# Side-chain requirements of a nanobody directed at a MafI family immunity protein

The starting design is a 125-residue nanobody (VHH) that rests all three of its complementarity-determining regions (CDRs) against a largely helical surface of its target, a bacterial MafI family immunity protein.

Target sequence: MMNDYQKIENALGSLLAVLADSFTESEFNEVKEFIDAGEYGIALETLIDIIEDESKSISKEALLLAKKAGECMDMDSNTIEKRVSRYVKKTG

Starting design: EVQLVESGGGVVQPGRSLRLSCAASGFKFNIYLMHWVRQAPGKGLEWIGNINPVDTTVYNPSLKSLVTISRDDSTNTLYLQMNSLRAEDTAIYYCARLTNIDGTDLDRDDPSGYWGKGTLVTVSS

Residues are numbered sequentially along each chain, not by an antibody scheme. All structures and binding outcomes described here are computed, and none has been measured.

In CDR1, Lys28 forms a salt bridge with target Glu25, Ile31 lies against target Ala20 and Phe28, and Tyr32 touches the same alanine while hydrogen bonding to target Asp21. In CDR2, Asn52 bonds to the backbone of target Asn10 and meets target Gly13, Pro53 contacts target Ala17 and Phe28, Val54 reaches target Lys32 and Ile35, and Thr56 rests on target Asn10. CDR3 contributes Ile101, which touches target Leu65. Each variant is made from and compared with the current lead, initially this design.

## 1. Thr56→Gln

Binder Thr56, which rests on target Asn10, is exchanged for the longer glutamine. The substitution is predicted to weaken binding. No reliable pose emerges, so contacts cannot explain the result, although a short polar side chain may fit here more easily than a flexible one.

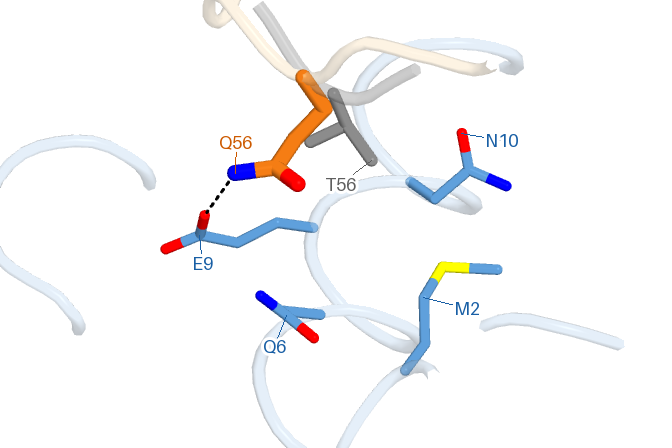
Thr56→Gln, with the old side chain in gray, the new one in orange, and target Met2, Gln6, Glu9 and Asn10 in blue. The close-ups each come from a single predicted structure, whose polar contacts are dashed; a bond that most other predictions lack is treated as absent in the text.

## 2. Ile101→Trp

Tryptophan replaces Ile101, the CDR3 residue that touches target Leu65. Predicted affinity decreases, and the starting design remains the current lead. The variant cannot be placed on the target with confidence; possibly the rigid indole needs more room than this site offers.

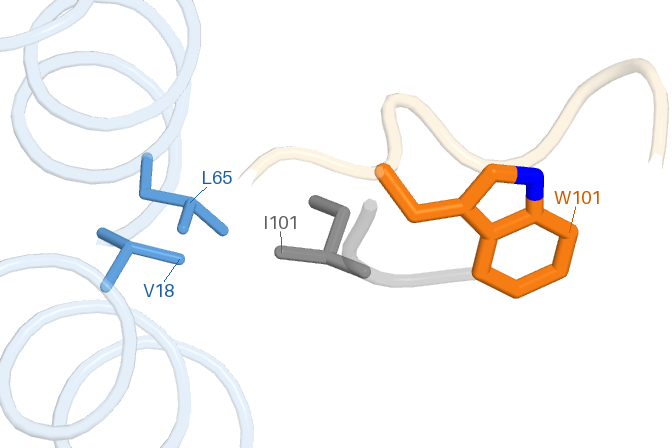
Ile101→Trp laid onto the earlier design's pose, beside target Val18 and Leu65.

## 3. Ile31→Phe and Thr99→Met

Two binder positions change together: Ile31 lies against target Ala20 and Phe28, while Thr99 in CDR3 has no persistent partner. This variant is expected to be a much stronger binder, and it becomes the current lead.

Phe31 keeps both contacts and adds target Glu25, and Met99 reaches target Val18. An aromatic ring beside the target's phenylalanine and a longer nonpolar chain in CDR3 plausibly bury more hydrophobic surface, but this comparison cannot divide the credit between them.

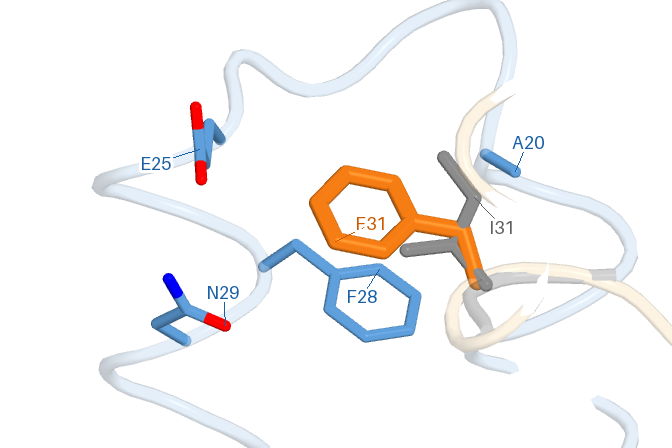
Ile31→Phe with target Ala20, Glu25, Phe28 and Asn29.

## 4. Val54→Phe

In the current lead, Val54 of CDR2 contacts target Glu9, Lys32 and Ile35. Enlarging it to phenylalanine is predicted to strengthen binding, and Phe54 is carried forward with Phe31 and Met99.

The ring retains those neighbours and extends to target Asp36, probably covering the isoleucine and the aliphatic parts of the charged side chains more fully than valine can. The pose also shifts. Binder Phe31 and Tyr32 now meet target Ala17, and binder Leu33 meets target Asn10. In exchange, target Glu25 loses its salt bridge with binder Lys28 and its contact with Phe31, and Tyr32 leaves target Ala20. Some of the gain may therefore come from reseating the whole binder.

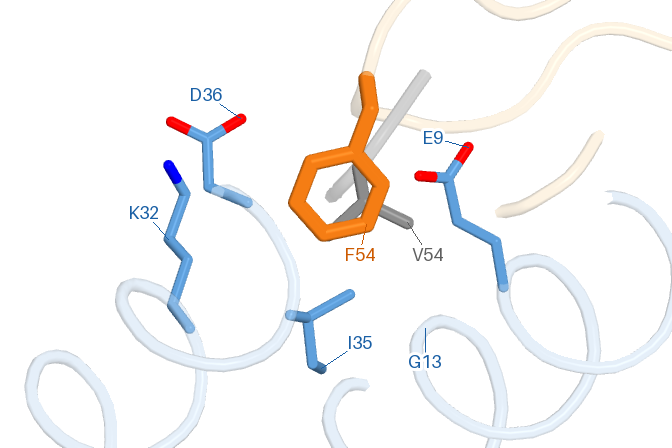
Val54→Phe with target Glu9, Gly13, Lys32, Ile35 and Asp36.

## 5. Met99→Thr

Binder Met99, which now lies against target Glu61, Leu64 and Leu65, is returned to threonine. Predicted affinity decreases sharply. Thr99 makes no lasting contact, and binder Leu33, Phe54 and Ile101 lose target Asn10, Asp36 and Ala11, respectively. The reversion isolates the value of methionine in the current lead, which likely comes from its reach to the two target leucines.

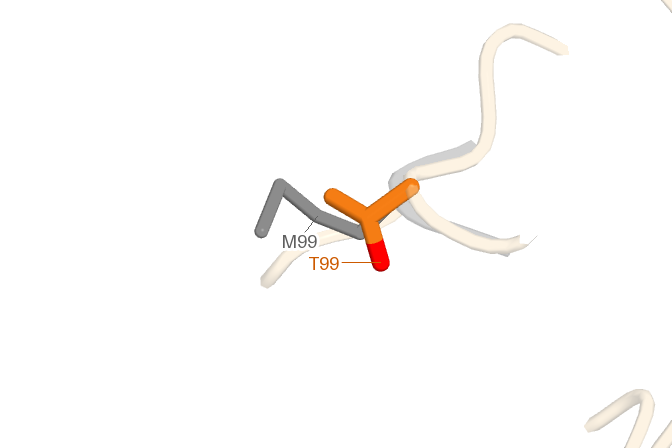
Met99→Thr, with the old binder laid onto the new pose and no target residue near enough to draw.

## 6. Leu33→Asp and Ile101→Val

Aspartate replaces binder Leu33, which touches target Asn10, and valine replaces Ile101. In the current lead, that isoleucine sits among target Lys7, Asn10, Ala11 and Lys68, with a backbone hydrogen bond to Asn10. The result is a far poorer predicted binder, with no dependable pose. Burying a charge and trimming a nonpolar side chain could each be costly, and their effects are not separated here.

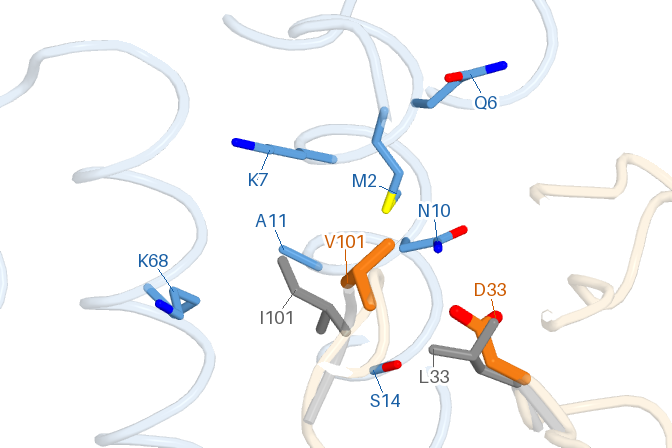
Leu33→Asp and Ile101→Val laid onto the earlier design's pose, with target residues including Lys7, Asn10, Ala11 and Lys68.

## 7. Leu33→Ile

Here binder Leu33, the neighbour of target Asn10, changes alone to its isomer. The substitution is predicted to weaken binding greatly. Ile33 still touches Asn10, but binder Phe31 loses target Ala17, Phe54 loses target Asp36, and Met99 loses target Glu61. New hydrogen bonds join binder Lys28 to the backbone of target Ala20 and Phe23, and binder Asn30 to target Glu25. Branching closer to the backbone may alter how the loops settle, even though side-chain volume is unchanged.

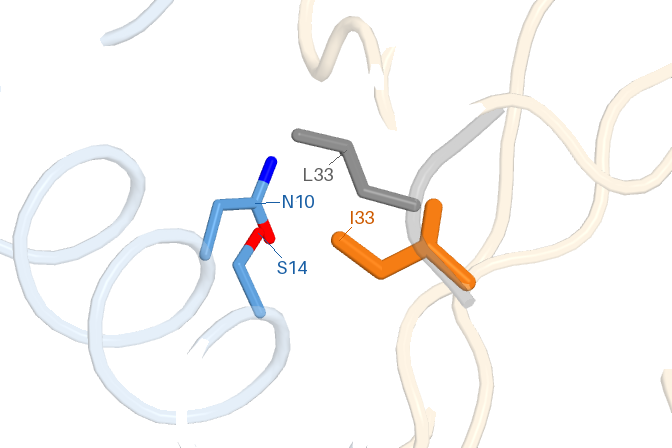
Leu33→Ile with target Asn10 and Ser14.

## 8. Tyr59→Leu and Ile101→Thr

Binder Tyr59, which only grazes target Met1, becomes leucine, while Ile101 becomes threonine in its site between target Lys7, Asn10, Ala11 and Lys68. Predicted affinity falls steeply. Leu59 has no stable partner, Thr101 keeps only its packing against Asn10, and the pose shifts. Threonine is plausibly too small and polar for the site, though the lost tyrosine may also matter.

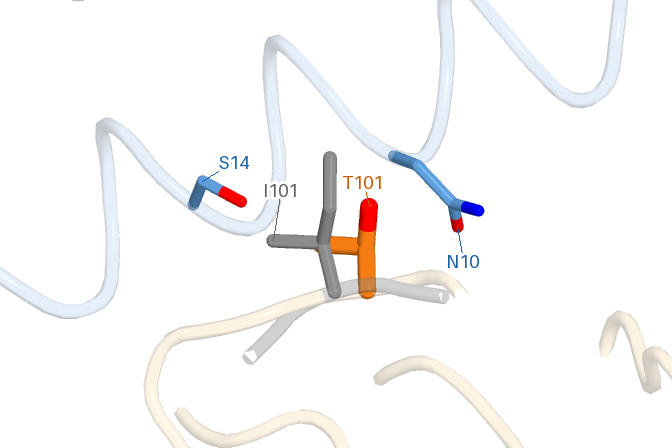
Ile101→Thr with target Asn10 and Ser14, the old binder laid onto the new pose.

## 9. Tyr32→Val and Ile101→Phe

This variant removes a ring at binder Tyr32, which rests on target Ala17, and adds one at Ile101, in the site around target Ala11. It is expected to be a much weaker binder. Val32 scarcely reaches Ala17, and Phe101 trades all the isoleucine's contacts for target Ser14. The ring may not fit where the branched chain does, but either substitution could account for the loss.

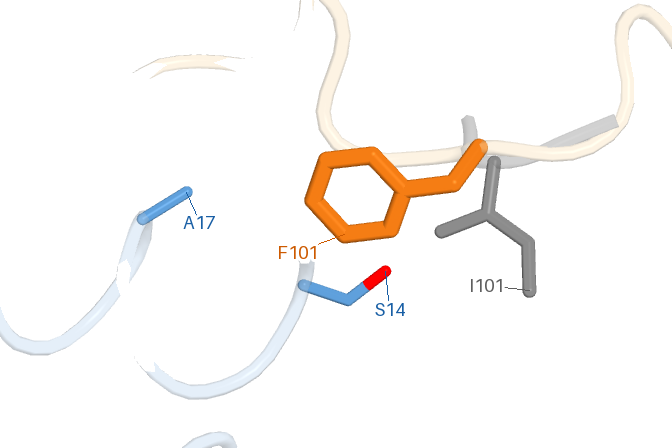
Ile101→Phe with target Ser14 and Ala17, the old binder laid onto the new pose.

## 10. Thr57→Ile and Ile101→Tyr

Isoleucine replaces binder Thr57, in marginal contact with target Gln6, and tyrosine replaces Ile101, which spans target Lys7, Asn10, Ala11 and Lys68. Together they are predicted to weaken binding considerably. Ile57 remains peripheral, while Tyr101 lies along target Asn10, Gly13 and Ser14 without the backbone hydrogen bond. This again suggests that an aromatic ring is displaced from the isoleucine's site, although position 57 is not excluded as a cause.

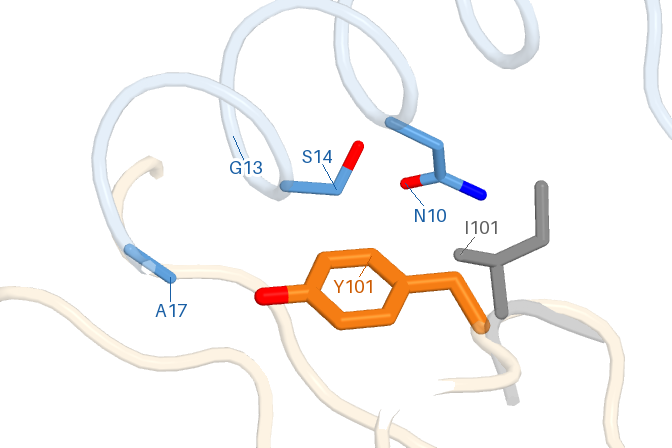
Ile101→Tyr with target Asn10, Gly13, Ser14 and Ala17, the old binder laid onto the new pose.

## 11. Asp102→Ile

Asp102 of CDR3 brushes target Met1, Met2 and Lys7. With isoleucine in its place, the nanobody is a much poorer predicted binder and has no trustworthy pose. Such light contacts do not explain so large an effect. The aspartate may support the loop's conformation or complement the charge of the nearby target lysine.

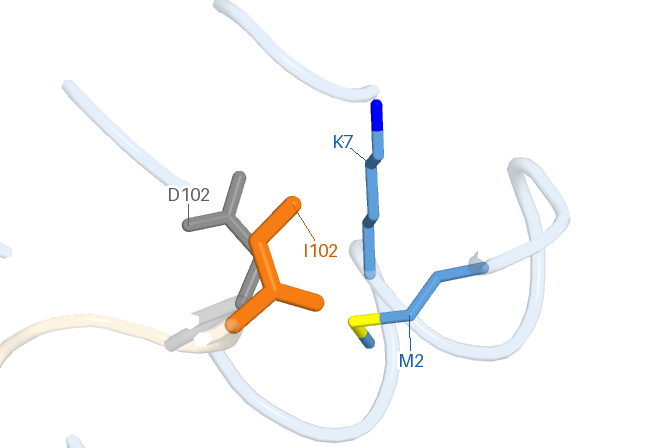
Asp102→Ile laid onto the earlier design's pose, beside target Met2 and Lys7.

## 12. Phe31→Val and Tyr32→Ile

Two adjacent CDR1 aromatics become branched aliphatic residues. Phe31 covers target Ala17, Ala20 and Phe28, and Tyr32 shares Ala17. Predicted affinity decreases markedly. Val31 retains only Ala17, which Ile32 hardly touches. Because alanines project so little from a helix, covering them probably takes large binder side chains, though the share of each ring is unresolved.

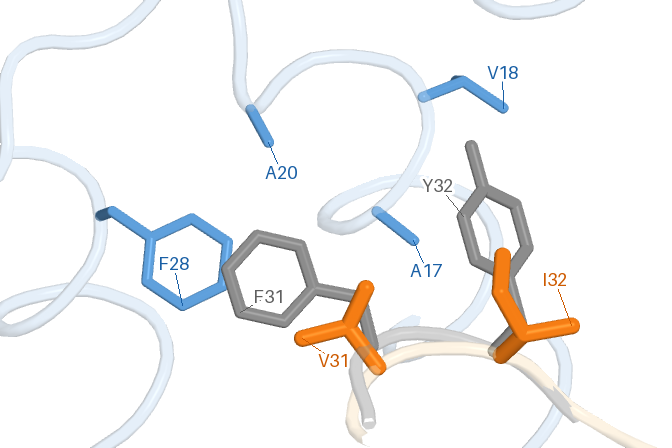
Phe31→Val and Tyr32→Ile with target Ala17, Val18, Ala20 and Phe28.

## 13. Met99→Val

Valine takes the place of binder Met99, which contacts target Glu61, Leu64 and Leu65. A far weaker binder is expected, and its position on the target is uncertain. Taken with the threonine variant, this suggests that hydrophobicity alone is insufficient and that the site needs methionine's long, unbranched chain.

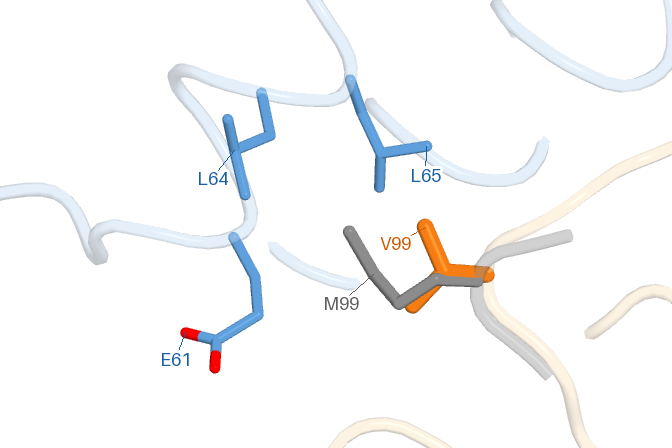
Met99→Val laid onto the earlier design's pose, beside target Glu61, Leu64 and Leu65.

## 14. Phe54→Thr and Asp102→Lys

Binder Phe54, set against target Glu9, Lys32, Ile35 and Asp36, becomes threonine, and Asp102, at the fringe of target Met1, Met2 and Lys7, becomes lysine. The pair is predicted to weaken binding severely.

Thr54 hydrogen bonds to the backbone of target Glu9 and touches target Gly13 and Ile35, while Lys102 only skims target Glu61. The pose shifts, restoring earlier contacts such as the salt bridge from binder Lys28 to target Glu25. That reversal fits the idea that the ring at position 54 sets the pose, but the charge change may contribute.

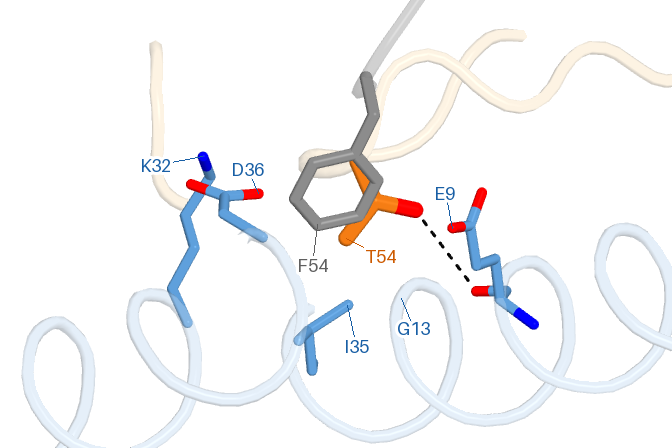
Phe54→Thr with target Glu9, Gly13, Lys32, Ile35 and Asp36.

## 15. Lys28→Tyr and Thr57→Asn

Tyrosine replaces binder Lys28, which has no steady partner in the current lead, and asparagine replaces Thr57, at the edge of target Gln6. Predicted affinity drops substantially. Tyr28 likewise finds no partner and Asn57 stays marginal, so the contacts leave this result unexplained.

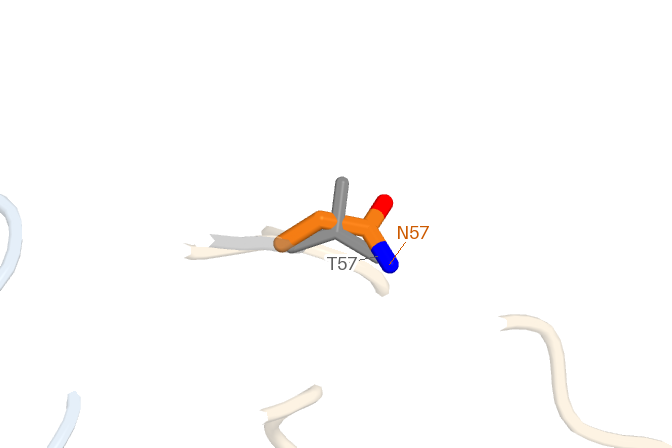
Thr57→Asn, with no target residue close enough to draw.

## 16. Phe31→Trp and Asn52→Ser

Binder Phe31, over target Ala17, Ala20 and Phe28, grows to tryptophan, while Asn52, hydrogen bonded to target Glu9 and Asn10, shrinks to serine. This is a much poorer predicted binder.

Trp31 leaves Ala17 but spreads across target Ala20, Phe23, Thr24 and Phe28 and bonds to target Glu25. Ser52 makes no lasting contact, and binder Phe54 loses target Glu9 and Asp36. The losses in CDR2 may outweigh the broader CDR1 contact, or the indole may itself disturb the fit.

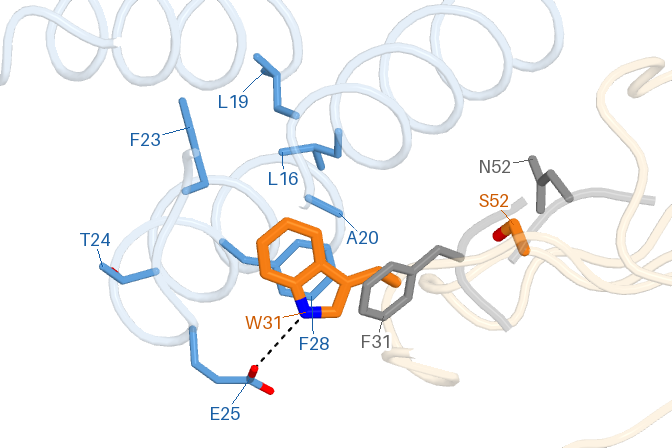
Phe31→Trp and Asn52→Ser, with target residues including Ala20, Phe23, Thr24, Glu25 and Phe28.

## 17. Phe54→Glu

Glutamate replaces binder Phe54 amid target Glu9, Lys32, Ile35 and Asp36. The change is predicted to weaken binding greatly. Glu54 makes only glancing contact with Lys32, and binder Asn52 and Thr56 both lose hydrogen bonds to target Glu9. Although the lysine offers an opposite charge, the two target acids probably repel a carboxylate, which is also a poor cover for the isoleucine.

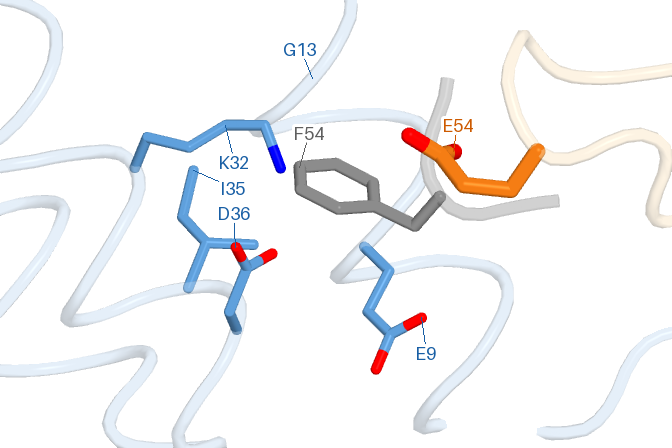
Phe54→Glu with target Glu9, Gly13, Lys32, Ile35 and Asp36.

## 18. Ile101→Gly

Glycine removes the side chain with which binder Ile101 engages target Lys7, Asn10, Ala11 and Lys68. Predicted affinity decreases by a wide margin. Gly101 holds neither the packing nor the backbone hydrogen bond, the pose shifts, and binder Phe31, Leu33 and Phe54 all lose contacts. The isoleucine thus appears to anchor the wider interface, although glycine may also loosen the loop.

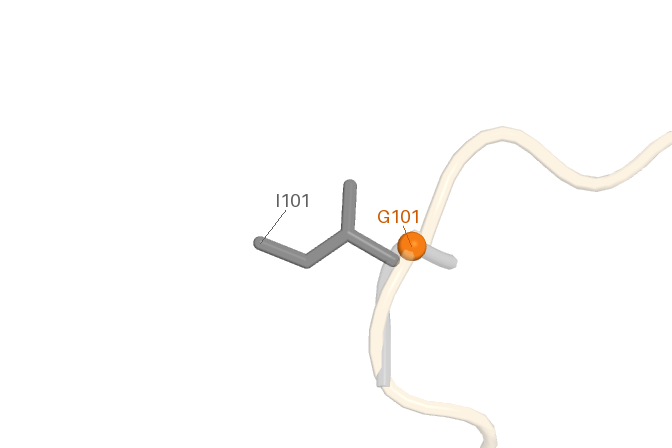
Ile101→Gly, with the old binder laid onto the new pose and no target residue near enough to draw.

## The resulting design and what the predictions favor

The best design overall is variant 4, which carries Ile31→Phe, Val54→Phe and Thr99→Met. Its interface is modelled with confidence, and it is expected to be a much stronger binder than the starting design.

Final sequence: EVQLVESGGGVVQPGRSLRLSCAASGFKFNFYLMHWVRQAPGKGLEWIGNINPFDTTVYNPSLKSLVTISRDDSTNTLYLQMNSLRAEDTAIYYCARLMNIDGTDLDRDDPSGYWGKGTLVTVSS

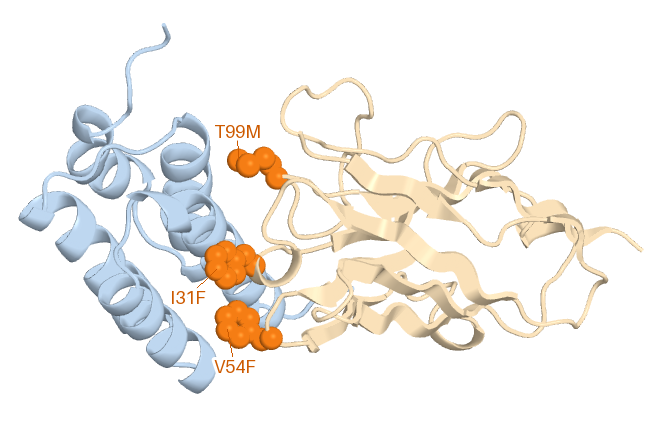
The whole final complex, with the target in pale blue, the binder in pale orange, and the side chains that differ from the start as orange spheres.

The predictions favor a binder that sets nonpolar side chains of particular shapes against the target's helices. Single substitutions support phenylalanine at position 54, over target Ile35 and its charged neighbours; a long, flexible methionine at 99, reaching target Leu64 and Leu65; isoleucine at 101, among target Lys7, Asn10, Ala11 and Lys68; and leucine at 33, beside target Asn10. Binder Asp102 is also worth retaining despite its light contacts.

Paired substitutions give less direct support to binder Phe31 and Tyr32 over the patch formed by target Ala17, Ala20 and Phe28, and to Asn52 as a hydrogen-bond partner for target Glu9 and Asn10. Binder Thr56 adds a bond to target Glu9, while binder Val58 and the framework residues Trp47 and Pro61 meet the target's N-terminal end.

The predictions disfavor an acid at binder position 54, short branched residues at 99, isoleucine at 33 or 102, and glycine or, less certainly, other small or aromatic residues at 101. New hydrogen bonds from binder Lys28 and Asn30 recur in several much poorer predicted binders, so they appear to be no substitute for close packing across all three CDRs.